# A nanobody against the kinase RsbW

The target is the serine/threonine-protein kinase RsbW from Umezawaea.

Target sequence: MGTPEQGPATTTDLDIRVPAGPAHLSSIRIATSGMAQSAAFDSDTVAELVLAVDEACSLLIRRASEGARLTCHFAVAHHVLLFRAQVSSPSTWVPKTTSFCWRVISSLADSASTMVDADGMLHIELRRREATLL

Starting nanobody, numbered sequentially along the chain: QVQLQESGGGLVQAGGSLRLSCAASGITIDDLLLAWYRQTPGKQRERIAIISISGLTVYVDSVKGRFTISRDDAKNTMYLQMNSLIPEDTAVYYCNLFDWFSPDAEAFWGRGTQVTVSS

All structures and binding changes described here are computed predictions, not experimental observations.

## CDR2 and the target's helices

The first variant carries Ser54Asn, and its computed effect on binding is positive relative to the starting design. The binder's Ser54 hydrogen-bonds to the target's Asp54. The longer asparagine keeps that bond, rests against the aspartate and adds a bond to target Ser58. The pose also shifts, making and breaking contacts elsewhere, so the gain may not be purely local. This variant becomes the template, the best design so far, on which new edits are made.

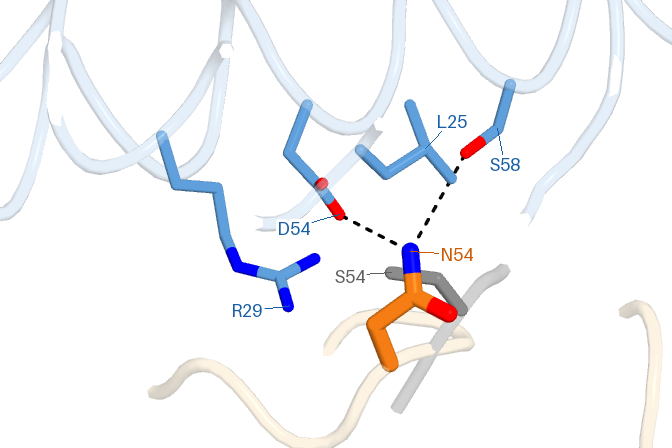
Ser54Asn near target Asp54 and Ser58, with the old side chain in gray, the new one in orange and target residues in blue. The close-ups each come from a single predicted structure, whose polar contacts are dashed; a bond that most other predictions lack is treated as absent in the text.

Asn54Thr is expected to weaken the complex greatly. Threonine still bonds to target Asp54 but loses the packing there and the bond to Ser58, while binder Asp31 loses its backbone bond to target Arg62. Like serine, it is probably too short to serve both polar partners. Asparagine stays.

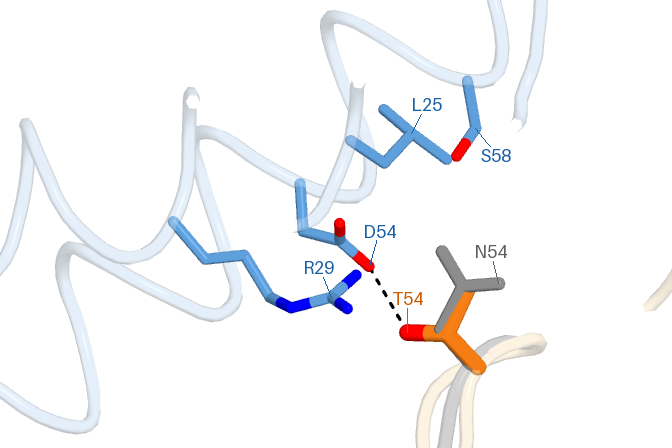
Asn54Thr with target Leu25, Arg29, Asp54 and Ser58.

The variant combining Ile50Phe and Asp104Ile should bind far less tightly than the template. Binder Ile50 only grazes target Leu51, Val104 and Leu108, while binder Asp104, in CDR3, forms a salt bridge with target Lys96. The variant has no reliable pose. The ring may be too bulky, and isoleucine cannot pair with lysine, but the two effects cannot be separated. Neither edit is kept.

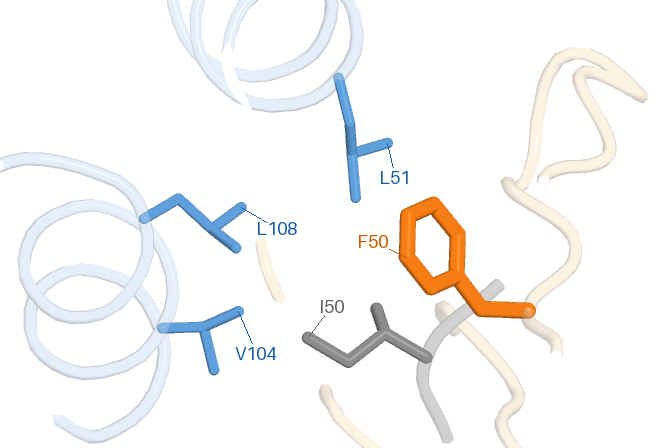
Ile50Phe with target Leu51, Val104 and Leu108.

For Asn54Ser together with Val58His, the computed effect is strongly negative, and the binder cannot be placed with confidence. The pair gives up the asparagine and puts a larger, polar ring where valine fits against target Ala47, Glu48 and Leu51. Since the starting design docks with Ser54, suspicion falls on histidine, although it is not tested alone. Both edits are dropped.

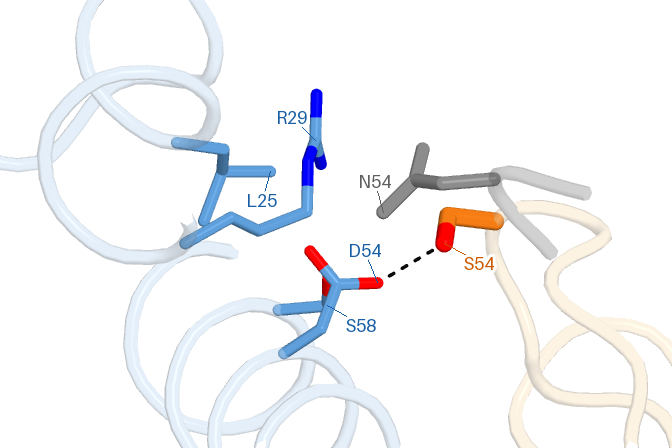
Asn54Ser beside target Asp54 and Ser58.

## CDR3 positions 100 and 101

Trp100Ser with Phe101Ala is expected to weaken the complex severely. Binder Trp100 hydrogen-bonds to target Glu55 and lies against Leu59, Pro95, Cys101, Trp102 and Ile105. Binder Phe101 meets target Leu59, Arg62, Arg63 and Trp93. Removing both rings leaves no dependable pose, presumably because so much nonpolar contact disappears at once. The template stands.

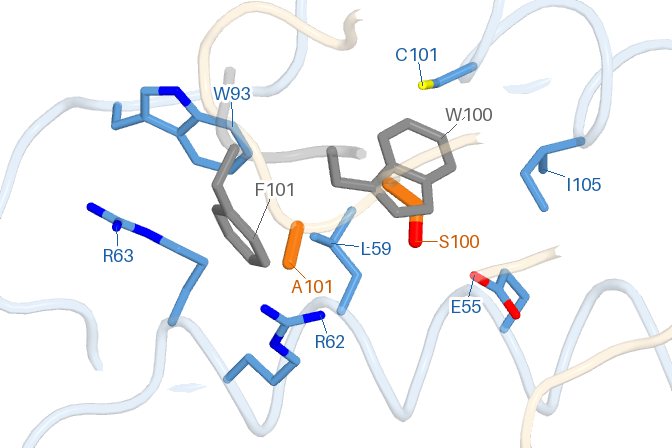
Trp100Ser and Phe101Ala, laid onto the template's pose, with target Glu55, Leu59, Arg62, Arg63, Trp93, Cys101 and Ile105.

The Phe101Gln variant should bind less tightly than the template. Glutamine still touches target Leu59 and Arg62, and gains a hydrogen bond to Arg62 and a backbone bond to Arg63. However, it loses the packing with Arg63 and Trp93, and neighboring contacts rearrange. The new bonds apparently do not repay the loss of a flat ring among arginines and a tryptophan. Phenylalanine is retained.

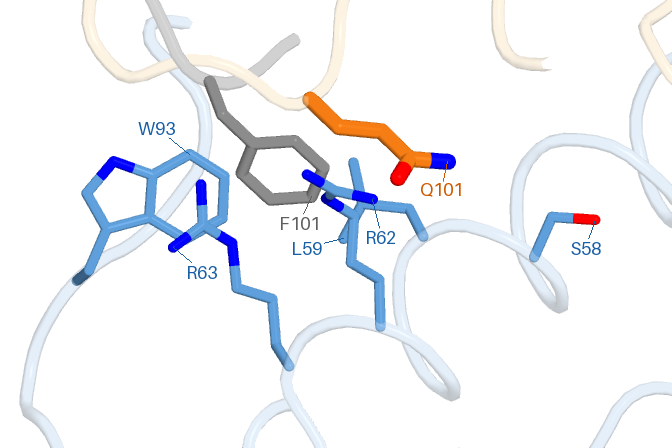
Phe101Gln with target Ser58, Leu59, Arg62, Arg63 and Trp93.

## CDR3 position 98

Computed against the template, Phe98Leu is positive for binding. Both side chains contact target Phe100, Cys101 and Val104, so the contacts alone do not explain the gain. The smaller, more flexible leucine may simply fit this nonpolar patch more comfortably. Leu98 joins Asn54 in the template.

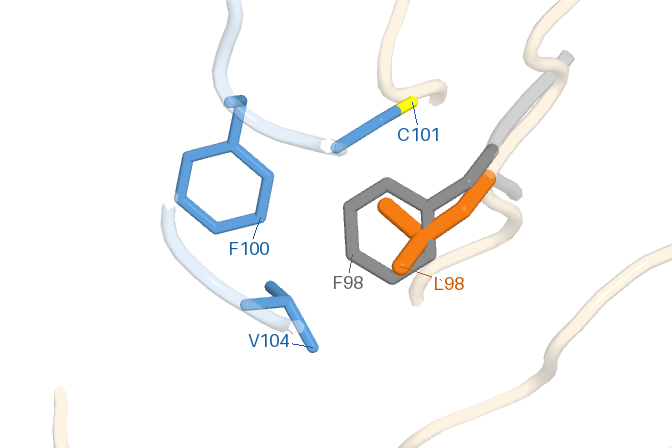
Phe98Leu with target Phe100, Cys101 and Val104.

Leu98Phe paired with Phe101Leu is expected to weaken the complex substantially. The restored Phe98 now makes no steady contact with the target, and binder Tyr37 loses touch with target Phe100. Binder Leu101 keeps target Leu59, Arg63 and Trp93, adding a backbone bond to Arg63, but misses Arg62. Either edit may contribute, and neither is adopted.

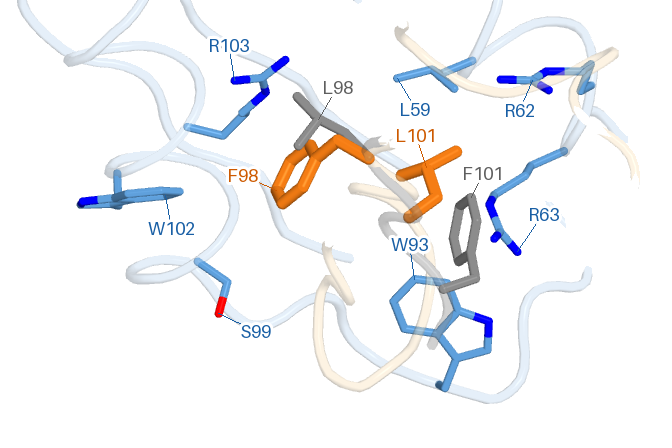
Phe101Leu and Leu98Phe, with the old binder laid onto the new pose, near target Leu59, Arg62, Arg63, Trp93, Trp102 and Arg103.

The Leu98Val variant should bind less tightly than the template. Valine reaches target Phe100 and Cys101 but no longer Val104. Binder Leu33 and Asn96 pick up contacts with target Val104 and Phe100, respectively, which seem insufficient to compensate. Valine is probably too short to span the patch, and leucine stays.

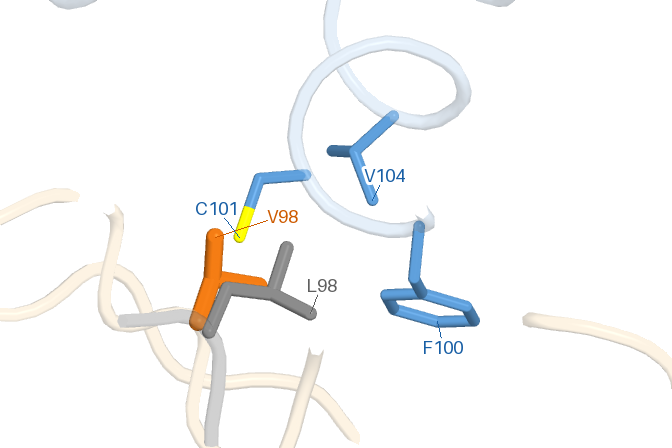
Leu98Val with target Phe100, Cys101 and Val104.

## CDR1 and CDR3 around target Glu55 and Lys96

The computed effect of Leu33Asp with Asp104Asn is strongly negative. In the template, binder Leu33 leans on target Glu55 and binder Asp104 pairs with target Lys96. The variant yields no trustworthy pose. Aspartate at 33 would put like charges side by side, while asparagine at 104 gives up a salt bridge. This variant cannot tell those possible costs apart, and the template is unchanged.

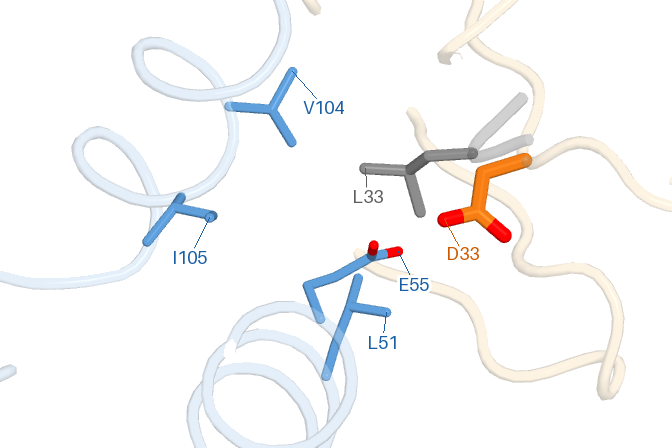
Leu33Asp with target Leu51, Glu55, Val104 and Ile105.

Leu98Arg is expected to weaken the complex sharply, and its pose is uncertain. A long, charged side chain replaces the leucine lying against target Phe100, Cys101 and Val104. That nonpolar patch probably cannot compensate arginine for the water it would shed. The edit is discarded.

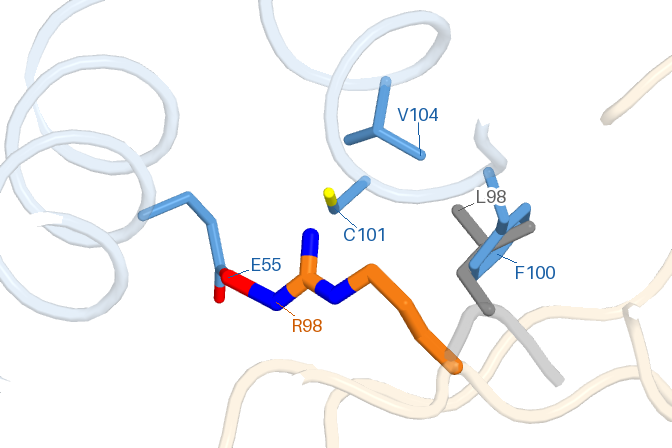
Leu98Arg with target Glu55, Phe100, Cys101 and Val104.

The variant with Trp100Ser alone should bind far less tightly than the template. Serine preserves a hydrogen bond to target Glu55 and contact with Cys101, but loses Leu59, Pro95, Trp102 and Ile105. Because the bond survives, the value of tryptophan most likely lies in its broad nonpolar surface. Trp100 stays.

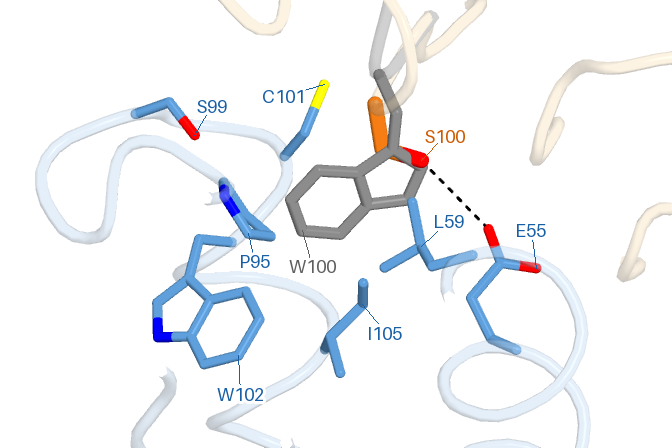
Trp100Ser with target Glu55, Leu59, Pro95, Cys101, Trp102 and Ile105.

Leu33His is computed to be strongly negative for binding, with no well-defined pose. Leucine's single contact, with target Glu55, hardly explains so large a loss. Histidine carries no negative charge, so repulsion is not the answer here. The site, close to target Leu51, Val104 and Ile105, may instead need a nonpolar side chain. Leucine is retained.

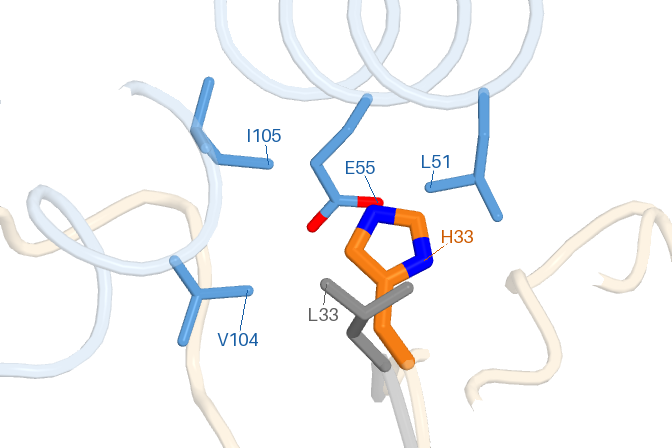
Leu33His, laid onto the template's pose, with target Leu51, Glu55, Val104 and Ile105.

## CDR2 position 50 and CDR3 position 104

Ile50Leu together with Asp104Asn is expected to strengthen the complex. Where binder Ile50 merely brushes target Leu51 and Val104, leucine settles against both and against Leu108. Branching one carbon farther from the backbone may give it a better reach. Binder Asn104 replaces the salt bridge to target Lys96 with a hydrogen bond. Neither edit can be credited alone, but asparagine is tolerated here, which points to Leu33Asp as the likelier problem in the earlier pairing. Both edits enter the template.

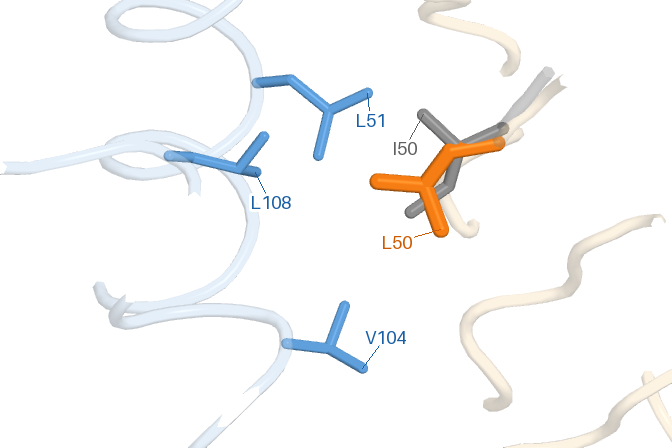
Ile50Leu with target Leu51, Val104 and Leu108.

The Leu50Tyr variant should bind far less tightly than the template. Tyrosine keeps target Val104 and Leu108 but loses Leu51. Binder Leu56 also loses target Leu51, and binder Arg47 loses its hydrogen bond to target Ser107. The ring probably crowds the site, a reading consistent with the earlier variant containing Phe50. Leucine stays.

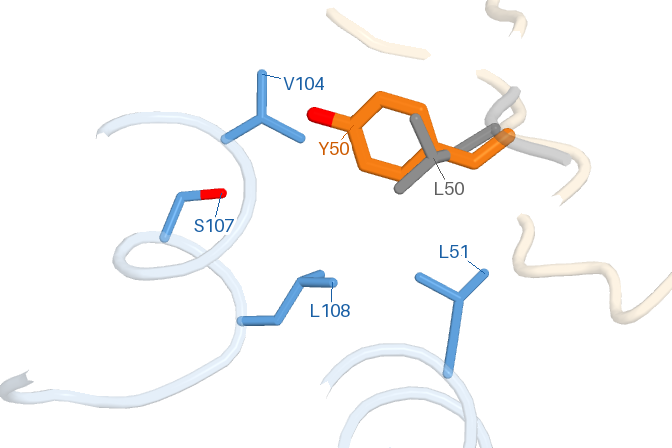
Leu50Tyr with target Leu51, Val104, Ser107 and Leu108.

## The whole interface

The best design carries Ile50Leu, Ser54Asn, Phe98Leu and Asp104Asn. It is predicted to bind far better than the starting nanobody, and its interface is modelled with confidence.

Final sequence: QVQLQESGGGLVQAGGSLRLSCAASGITIDDLLLAWYRQTPGKQRERIALISINGLTVYVDSVKGRFTISRDDAKNTMYLQMNSLIPEDTAVYYCNLLDWFSPNAEAFWGRGTQVTVSS

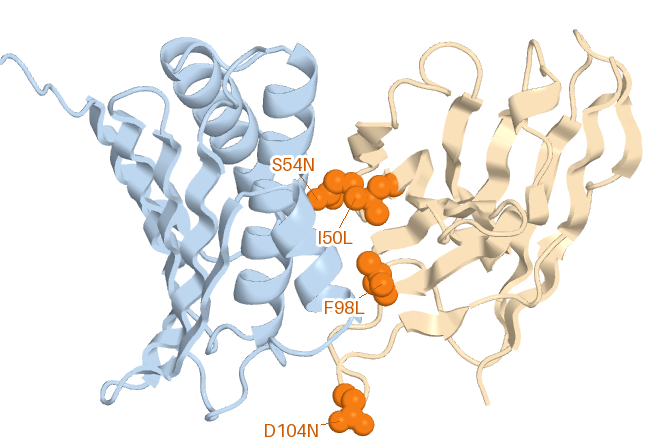
The final complex, with the target in pale blue, the binder in pale orange and side chains that differ from the start as orange spheres.

The predictions favor a nonpolar core with well-placed polar groups around it. In CDR3, binder position 100 needs a large ring, tryptophan, to cover target Leu59, Pro95, Cys101, Trp102 and Ile105. Position 101 does best with phenylalanine against target Leu59, Arg62, Arg63 and Trp93.

Medium-sized aliphatic side chains suit the neighboring surface. Leucine is favored at binder position 98, facing target Phe100, Cys101 and Val104, and at position 33, beside target Glu55. The best design also has leucine at 50, facing target Leu51, Val104 and Leu108, and valine at 58, though the evidence for choosing these over the original or other small residues comes from paired edits.

Among the polar positions, asparagine is preferred at binder position 54, opposite target Asp54. Position 104 can meet target Lys96 with a neutral hydrogen-bonding group.

The predictions argue against shrinking Trp100, making Phe101 polar, shortening Asn54, placing a bulky ring at 50, or putting polar or charged groups at 33. At position 98, they disfavor side chains that are shorter, bulkier or charged compared with leucine.